Substitutions in a minibinder against a flagellar brake protein

The binder covered two adjoining surfaces on the flagellar brake protein of Noviherbaspirillum sp. Root189: the exposed edge of a beta strand and the largely hydrophobic face of a helix. All structures and outcomes below were predicted by a model, and none was checked by experiment.

Target sequence: MRLQVGTRLQVLTVLDIKPVQTFSTLIGYVKNDYLILKTPFGDKGSVTFREGGKLSIRVFSGVSVCTFDVTIQRIFGAPLHYIHVSFPDTILASNLRTAMRVQMNLPATVSTSGSNALSDTPAILRNLSVSGALIESVTELGNEGTTLSISFDTQGMVEVDGLDTAITAQAIIRNSSMRQEDESGDSSRFYCGVEFLDLDPTHQLIFHTLTYQAVIEDRQKIV

Starting binder, the initial running best: SDFDDDDDDDDSNYMLVKYNPKTKIMYSKFSNLGMSFKYDKNGKAEYLNDDGDWETSKTPMFKLIKLLLKVLYKLTEKAYKEMFGN

Co-folded model of the target and the binder:
Amino acid sequence: MRLQVGTRLQVLTVLDIKPVQTFSTLIGYVKNDYLILKTPFGDKGSVTFREGGKLSIRVFSGVSVCTFDVTIQRIFGAPLHYIHVSFPDTILASNLRTAMRVQMNLPATVSTSGSNALSDTPAILRNLSVSGALIESVTELGNEGTTLSISFDTQGMVEVDGLDTAITAQAIIRNSSMRQEDESGDSSRFYCGVEFLDLDPTHQLIFHTLTYQAVIEDRQKIV
Amino acid sequence: SDFDDDDDDDDSNYMLVKYNPKTKIMYSKFSNLGMSFKYDKNGKAEYLNDDGDWETSKTPMFKLIKLLLKVLYKLTEKAYKEMFGN
């Protein structure tokens, strides 16, 4: 999203002991010099600002919240209430924890832990995030609450010299469904939404890399 | 107070990224690892060691982190250009 006149802003002040959330609107900017904002206001409309005071500005950008730390340069009163703030020196991109799922058709094998009900059962990962996955199989994998061991390989998706791309992760079934593939009912496909349990930090990094790479590809398609 | 100026956000299980478009240096913090990183326009990646110094590593885990930092750098730079683009 391009930063345009009328862009709504969340403004956090740090002028006192605790931050106060206020709201403003972007009026304009001179690149590398300053931004022009409506004087921020809160619920009571009586937030005091000082030249040299620091503000944090939040703007939503796709899957992240972009935060800018700026300094108030000038404050203008009647007839128009607006301020000049420094043009941001840095961008803080935060709140990237939203569960983004990457679509895929990755072969996997599934085993039941603890009971020996399933051993090396073929499956397909249909999507993946850092918190869970959607698994498709021709074999019923279990009911909600069943713990699975899922094995797959991310080779060709993440290329790092010396990295073991074979992954085995523990997961718990959170939902399941079944779909008939033909009208005779001779073939069925089972779908399980699973949540990962105690995912290895290295595996978390791999999944993050996959999800953020997919975000780059989607943003490049939006022009 | 100063310790709490960023604590309004829930930073569990995600990464914070700070980018300076003049120097083109990105800093990041991975909450799940408790580690801080630095990445520049030339692709140099470093982590903050226990002594407070920036250093690099050749381990496969750090090479994976470097790949992730590259992706985050592209996302962050693109977001900056979309907000303040020419």
């Amino acid at each position: 999203m391009r930063l345009q006149v009328g862009t709504r802003l969340q403004v956090l002040t740090v002028l006192d002991i605790k931050p106060v959330q206020t709201f403003s609107t972007l009026i304009g900017y001179v690149k590398n010099d300053y931004l022009i904002l409506k004087t921020p206001f809160g619920d009571k409309g009586s937030v005091t600002f000082r030249e040299g005071g620091k503000l944090s500005i939040r703007v939503f950008s796709g899957v992240s919240v972009c935060t800018f730390d700026v300094t108030i340069q000038r404050i203008f009163g009647a007839p128009l209430h607006y301020i000049h703030v420094s043009f941001p020196d840095t961008i803080l991109a935060s709140n990237l924890r939203t569960a983004m799922r990457v679509q895929m058709n990755l072969p996997a094998t599934v085993s039941t832990s603890g009971s020996n009900a399933l051993s090396d059962t073929p499956a397909i990962l249909r999507n993946l995030s850092v918190s869970g996955a959607l698994i498709e199989s021709v074999t019923e994998l279990g009911n909600e609450g069943t713990t699975l061991s899922i094995s797959f390989d991310t080779q060709g998706m993440v290329e790092v010299d010396g990295l073991d791309t074979a992954i085995t992760a523990q997961a718990i079934i959170r939902n399941s469904s079944m779909r008939q593939e033909d009208e005779s009912g001779d073939s069925s496909r089972f779908y399980c939404g699973v949540e990962f349990l105690d995912l290895d930090p290295t595996h978390q990094l791999i999944f993050h890399t996959l999800t953020y790479q997919a975000v780059i590809e989607d943003r490049q398609k939006i022009v | 107070s100063d310790f709490d100026d960023d604590d309004d956000d829930d930073d569990s299980n995600y990464m914070l990224v700070k980018y300076n478009p003049k120097t083109k240096i990105m800093y990041s913090k991975f909450s799940n690892l408790g580690m801080s990183f630095k990445y520049d326009k030339n692709g140099k990646a470093e982590y903050l060691n226990d002594d407070g110094d920036w250093e690099t590593s050749k381990t496969p885990m750090f090479k994976l982190i470097k790949l992730l930092l590259k992706v985050l750098y592209k996302l962050t730079e693109k977001a900056y250009k979309e907000m303040f683009g020419n």

The binder's first strand paired with the target's Ile91 and Ala93, while its helix lay along target residues Leu205 to Arg219 and ended near Leu3 and Phe87. Substitutions always refer to the binder, and each contact names the binder residue first and its target partners afterward.

The first mutant was S1N/Y19A. Ser1 had no lasting contact, while Tyr19 made a backbone hydrogen bond with Ile91. The calculation strongly disfavored the pair, and the binder could no longer be placed with confidence. Alanine can make the same backbone bond, so the ring may have supported the strand, although S1N was not tested separately.

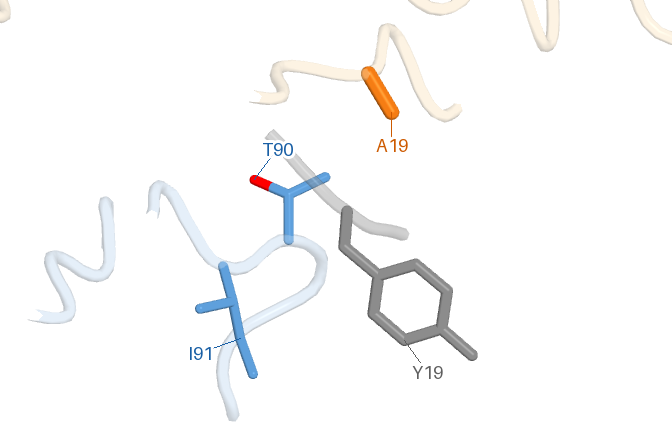
Y19A, laid onto the earlier pose near target Thr90 and Ile91, with the old side chain gray, the new one orange and target residues blue. Each close-up shows one of several predicted models, with close polar atoms joined by dashes; a bond that most other predictions lack is treated as absent in the text.

In V17M/E82D, Val17 had paired with and rested against Ala93, and Glu82 had bonded to the backbone of Arg2 and formed a salt bridge with Arg219. This mutant was favored and became the running best. Both new residues kept those partners, while Tyr19 gained side-chain contact with Ile91 and Lys18 left Thr90. These small differences did not clearly explain the improvement.

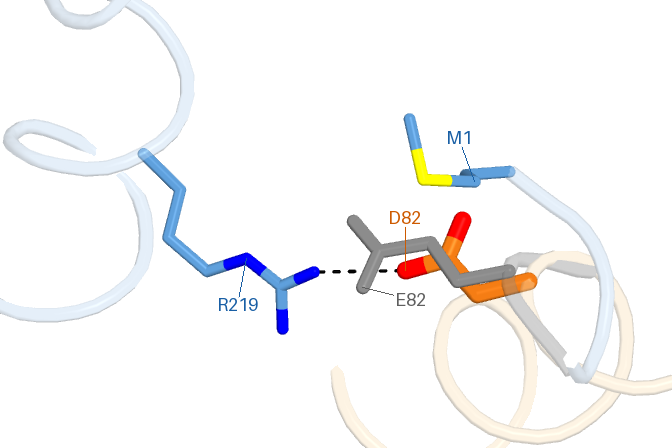
E82D beside target Met1 and Arg219.

Y19M/L67H/D82E changed Tyr19 at Ile91, Leu67 at Thr209 and Asp82 at Arg2 and Arg219. It was disfavored by the calculation. Met19 kept only the backbone bond, His67 hydrogen-bonded to Gln213 instead, and Glu82 lost both polar links. Glutamate had made those links in the starting design, so its extra length was probably not the whole explanation.

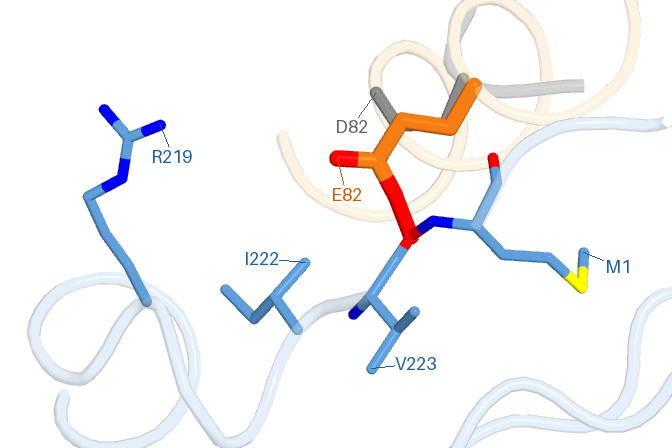
D82E with target Met1, Arg219, Ile222 and Val223.

D10E/T76M/M83L replaced Asp10, which grazed Arg97; Thr76, which touched Ile91; and Met83, which sat against Leu3, Cys66 and Phe68. The calculation was indifferent, and the running best stood. Glu10 had no stable partner, Met76 added Ala93, and Leu83 traded Phe68 for Val59 and Ser61 while keeping a backbone bond to Leu3. This pocket apparently accepted either aliphatic side chain.

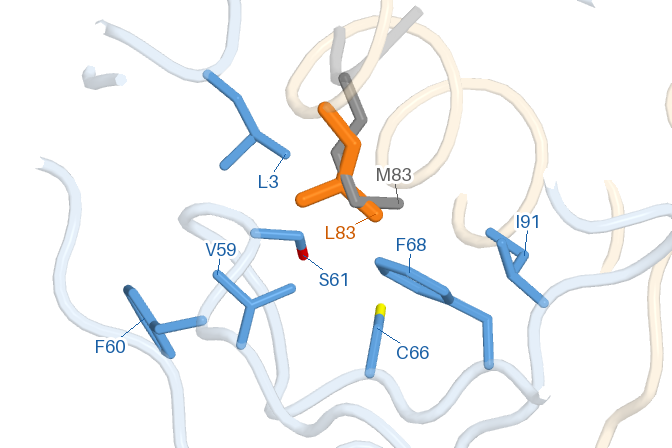
M83L among target Leu3, Val59, Ser61, Cys66 and Phe68.

M17V/N20K/M83L altered Met17 at Ala93, Asn20 at Thr90 and Met83 in its pocket. The combination was disfavored. Val17 retained only its backbone bond, Lys20 hardly reached Asp89 and Thr90, and Leu83 touched Leu3 and Cys66. Since Leu83 had been tolerated before, looser packing along the strand was the likelier cause.

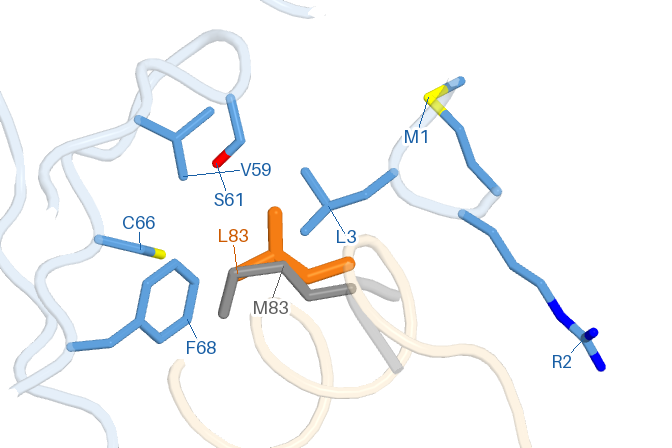
M83L near target Leu3, Val59, Cys66 and Phe68.

K63I/K78Y/Y80V replaced Lys63 against Val160, Lys78 beside the like-charged Arg219, and Tyr80 against Ile91. The calculation disfavored it. Ile63 and Val80 kept their partners, but Tyr78 only brushed Arg219. Tyr19 and Thr76 both lost packing with Ile91, and Asn20 with Thr90, which may have outweighed any relief of charge repulsion.

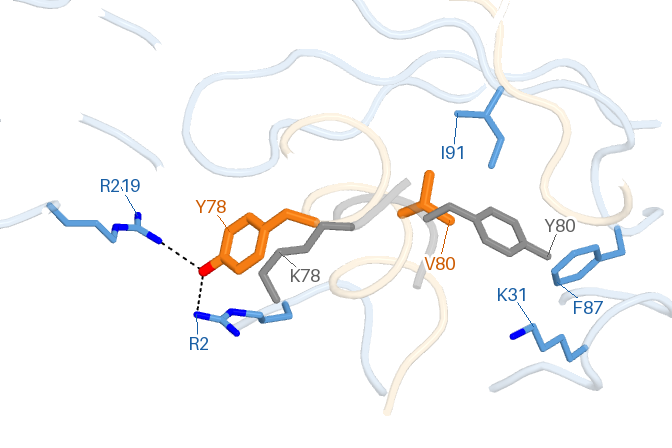
K78Y and Y80V with target Phe87, Ile91 and Arg219.

In Y19D/L67A/L72I, the old residues had touched Ile91, Thr209 and Tyr212, respectively. This mutant was strongly disfavored, and the binder shifted. Ile72 still met Tyr212, but Ala67 only grazed Val160, Asp19 had no persistent contact, and Met17 lost its backbone bond to Ala93. Aspartate is a poor strand former and an awkward neighbor for isoleucine, so it plausibly helped undo the pairing.

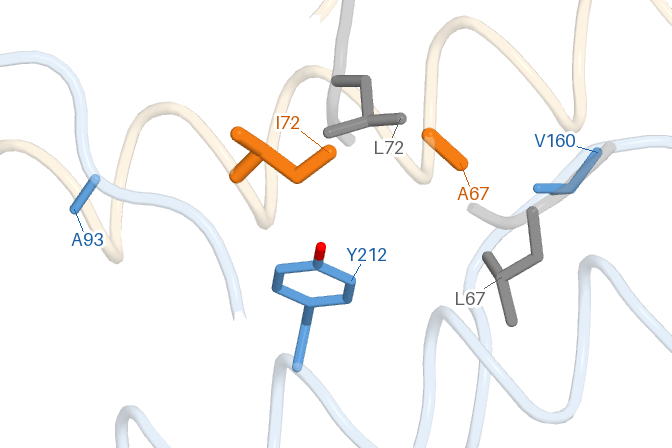
L67A and L72I near target Ala93, Val160 and Tyr212, with the old binder laid onto the new pose.

V71N/F84M changed two hydrophobic residues: Val71, against Tyr212, Gln213 and Ile216, and Phe84, among Leu3, Phe68, Phe87 and Pro88. The result was disfavored by the calculation. Asn71 kept only Ile216, and Met84 only Phe87. A polar amide probably suited the helix face poorly, and a flexible chain seemed to fill the aromatic pocket less well than a ring.

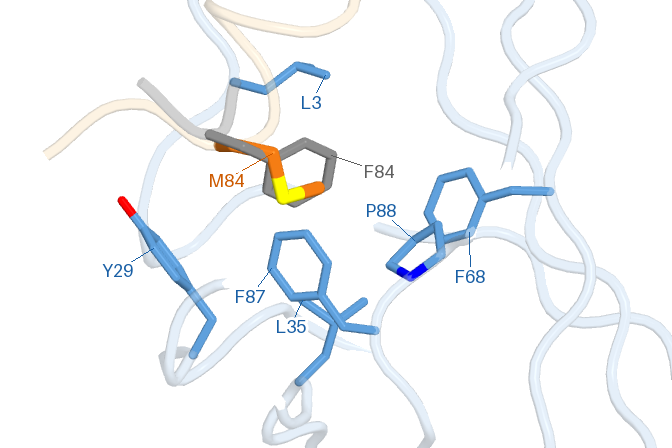
F84M among target Leu3, Phe68, Phe87 and Pro88.

P60K/L68F replaced Pro60, next to Gly162, and Leu68, lying on His208 and Thr209. The pair was disfavored. Lys60 stayed by Gly162 and Phe68 added Leu205 and Tyr212, but Leu33 left Leu205 and Asp82 lost its salt bridge to Arg219. Wider local contact may have come at the expense of fit elsewhere.

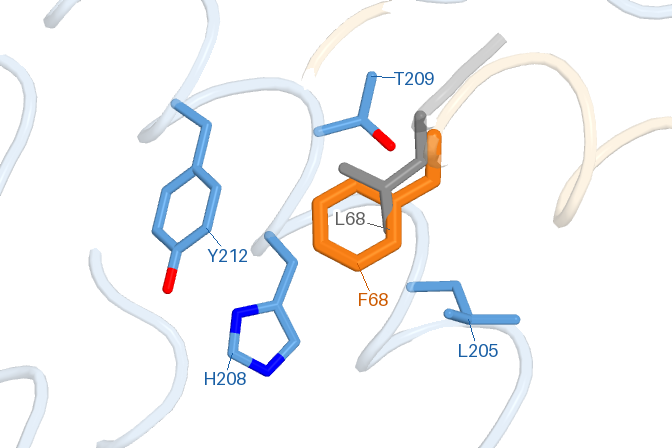
L68F against target Leu205, His208, Thr209 and Tyr212.

In D11H/L72H/K81Y/N86A, Asp11 had formed a salt bridge with Arg97, Leu72 had touched Tyr212, Lys81 had no regular partner, and Asn86 had bonded through its backbone to Lys31. The calculation disfavored the set. His11 lost Arg97, His72 added Asn95, and positions 81 and 86 behaved as before. The lost charge pair and a more polar residue against Tyr212 were both plausible costs.

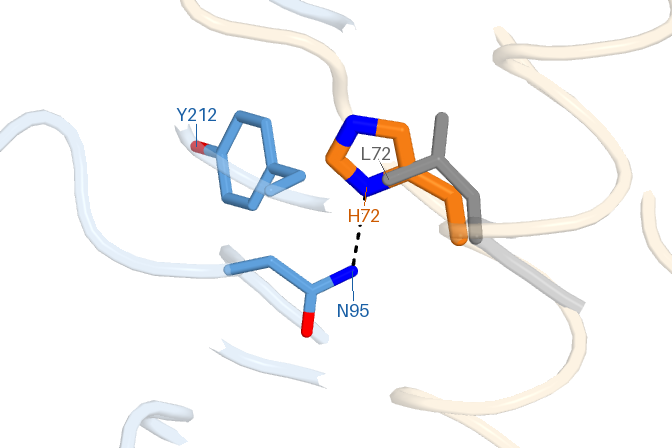
L72H beside target Asn95 and Tyr212.

M17V/L64T/M83F changed Met17 at Ala93, Met83 in its pocket, and Leu64, which nestled among Val160, Leu163, Leu205 and Ile206. It was strongly disfavored. Val17 kept Ala93 and added Leu96, but Thr64 lost Leu163 and Ile206, and Phe83 lost Cys66, Phe68 and the backbone bond to Leu3. Threonine was probably too small and polar for its hollow, and phenylalanine perhaps too rigid for its own.

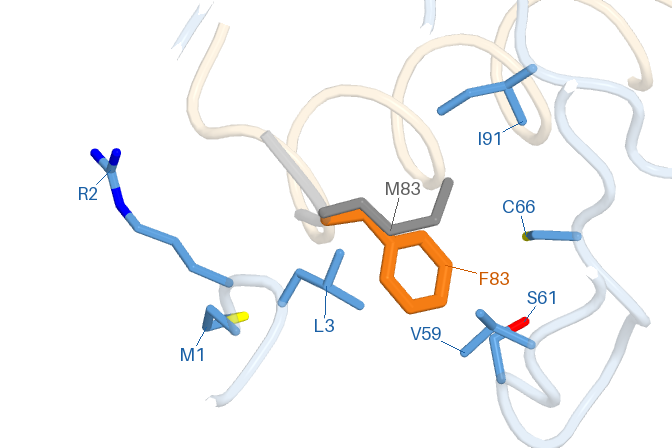
M83F with target Leu3, Val59, Ser61 and Cys66.

D10L/L72F/M83Y replaced Asp10 near Arg97, Leu72 on Tyr212 and, again, Met83. The calculation disfavored this mutant. Leu10 found no partner, Phe72 stayed on Tyr212, and Tyr83 kept the pocket contacts and added Val59. A ring could therefore enter the pocket, but Met15 lost Tyr212 and Thr76 lost Ile91, suggesting that the added bulk displaced neighbors.

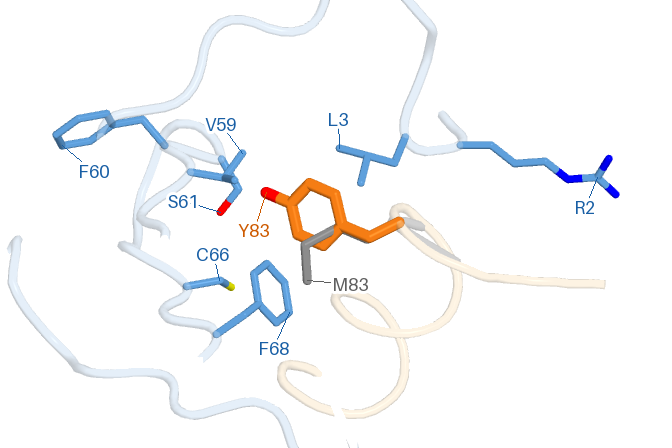
M83Y among target Leu3, Val59, Cys66 and Phe68.

L64Y/F84E/G85Q altered Leu64 and Phe84 in their hydrophobic pockets, along with Gly85, whose backbone bonded to Lys31. It was disfavored, and the binder moved. Tyr64 gave up Val160 but reached Thr202 and the backbone of Asp164, Glu84 merely skimmed Lys31, and Gln85 had no steady partner. Burying a carboxylate among nonpolar groups is costly, which likely explained why Glu84 left the pocket.

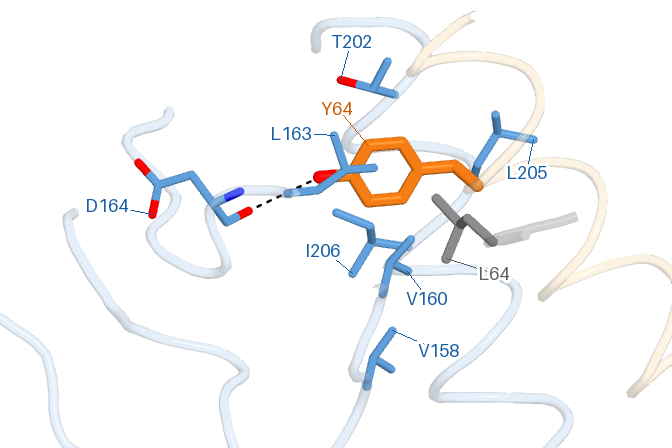
L64Y with target Val160, Leu163, Asp164, Thr202, Leu205 and Ile206.

In Y14Q/P21A/K78M/M83L, Tyr14 had no lasting contact, Pro21 grazed Asp89 and Thr90, Lys78 lay against Arg219, and Met83 occupied its pocket. Favored by the calculation, this mutant became the running best. Gln14 brushed Asn95, Ala21 made a backbone bond with Asp89, Met78 rested on Arg219, and Leu83 met Val59, Ser61 and Cys66. Unlike proline, alanine has a backbone NH to donate, and methionine removed a positive charge beside arginine. Either could have helped, though neither was isolated.

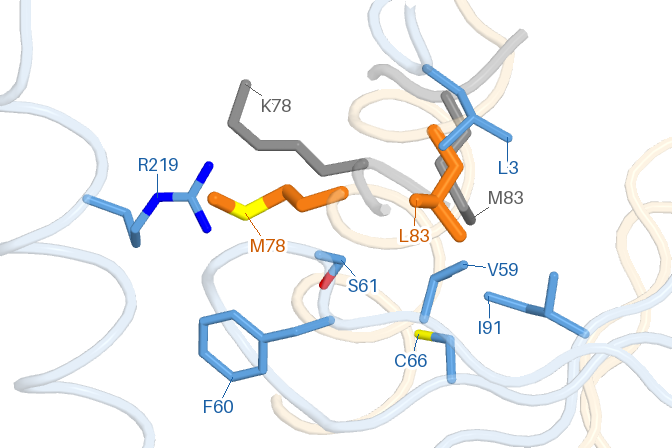
M83L and K78M with target Val59, Ser61, Cys66 and Arg219.

M17V/Y19F/G85F changed Met17, now against Ala93 and Leu96, and Tyr19 and Gly85, whose backbones bonded to Ile91 and Met1, respectively. The calculation disfavored it. Val17 and Phe19 kept their backbone bonds, but Val17 lost its packing, and Phe85 exchanged the Met1 bond for contact with Lys31. Every return to Val17 had now been disfavored, hinting that methionine fitted better, although other substitutions always came along.

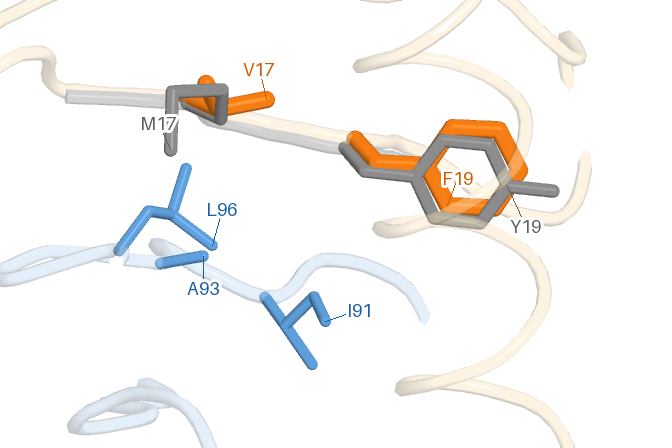
M17V and Y19F beside target Ile91, Ala93 and Leu96.

K74I/D82E/N86Q replaced Lys74 on Ile216, Asp82 bridging Arg2 and Arg219, and Asn86 hydrogen-bonded to Lys31. This combination was strongly disfavored, and the binder slid into a different pose. Ile74 added Tyr212 and Gln213, Glu82 kept only Arg219, Gln86 lost its bond, and Met15 left His208 and Tyr212. Weaker polar anchoring at the helix end may have let the new hydrophobic residue pull the binder out of place.

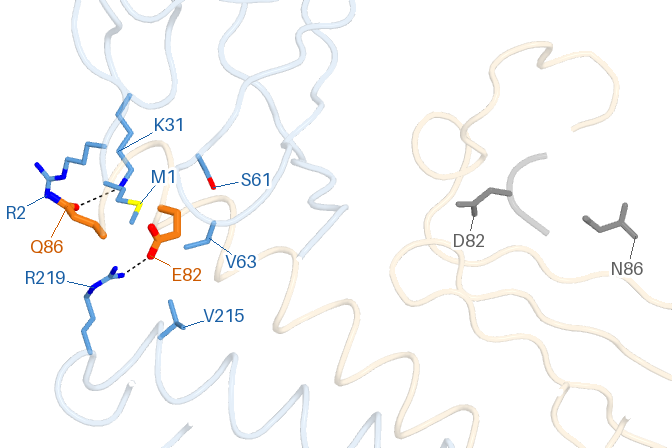
D82E and N86Q near target Arg2, Lys31 and Arg219, with the old binder laid onto the new pose.

In M15I/L75F/A79E, Met15 had touched His208 and Tyr212, Leu75 had lain on Tyr212, Val215 and Ile216, and Ala79 had scarcely reached Ser61, Ser64, Cys66 and Ile91. The calculation favored the mutant, making it the running best. Ile15 kept His208 and gained a backbone bond to Asn95, while Phe75 extended to Val63 and Ser64. Glu79 hydrogen-bonded to both serines and formed a salt bridge with Arg219. The larger side chains at 75 and 79 appeared to fill spare room with matching chemistry, though the credit could not be divided.

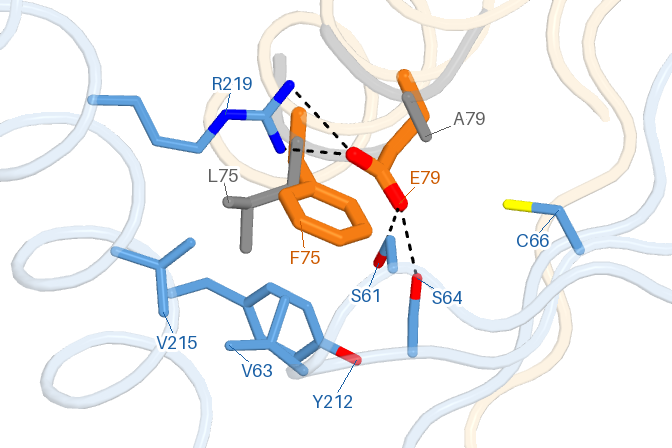
L75F and A79E with target Ser61, Val63, Ser64, Tyr212, Val215 and Arg219.

N32R/L68F changed Asn32, hydrogen-bonded to Gln204 and the backbone of Pro201, and Leu68, on Leu205, His208 and Thr209. It was neither favored nor disfavored, so the running best remained. Arg32 traded its bonds for a salt bridge with Asp198 and a bond to the backbone of Leu199. Phe68 added Tyr212, but Met17 lost Tyr212, Leu33 lost Leu205 and Leu67 lost Thr209. Gains and losses seemingly canceled.

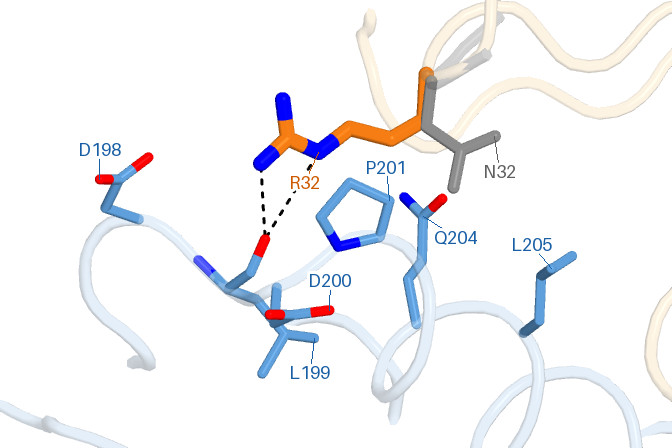
N32R with target Asp198, Leu199, Pro201 and Gln204.

The best design overall carried V17M/E82D, Y14Q/P21A/K78M/M83L and M15I/L75F/A79E. The calculation strongly favored it over the start and predicted its interface with confidence.

Final binder: SDFDDDDDDDDSNQILMKYNAKTKIMYSKFSNLGMSFKYDKNGKAEYLNDDGDWETSKTPMFKLIKLLLKVLYKFTEMEYKDLFGN

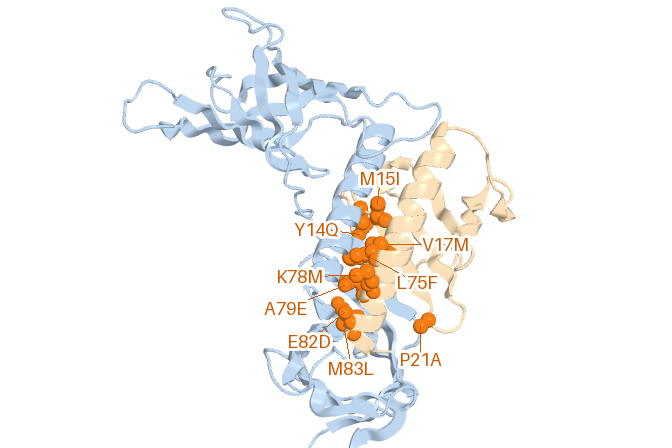
The whole final complex, with the target pale blue, the binder pale orange and side chains that differ from the start as orange spheres.

The predictions favored a binder strand paired with the target from Asp89 to Asn95, using Ile15, Met17, Tyr19 and a residue with a free backbone NH at 21. On the binder helix they favored nonpolar side chains at 64, 67, 68, 71, 72 and 75, covering the target from Leu205 to Ile216, with leucine at 64 and room for a ring at 75. Facing the target's Arg219 and Arg2, they favored neutral Met78 with acidic Glu79 and Asp82, followed by leucine or methionine at 83 and phenylalanine at 84 in the neighboring pockets.

With the caution that every substitution was judged in combination, the predictions argued against small or charged residues at binder position 19, polar ones at 64, 71, 72 or 84, rings at 83 and a return to glutamate at 82. Added bulk was generally not favored where it cost neighboring residues their contacts.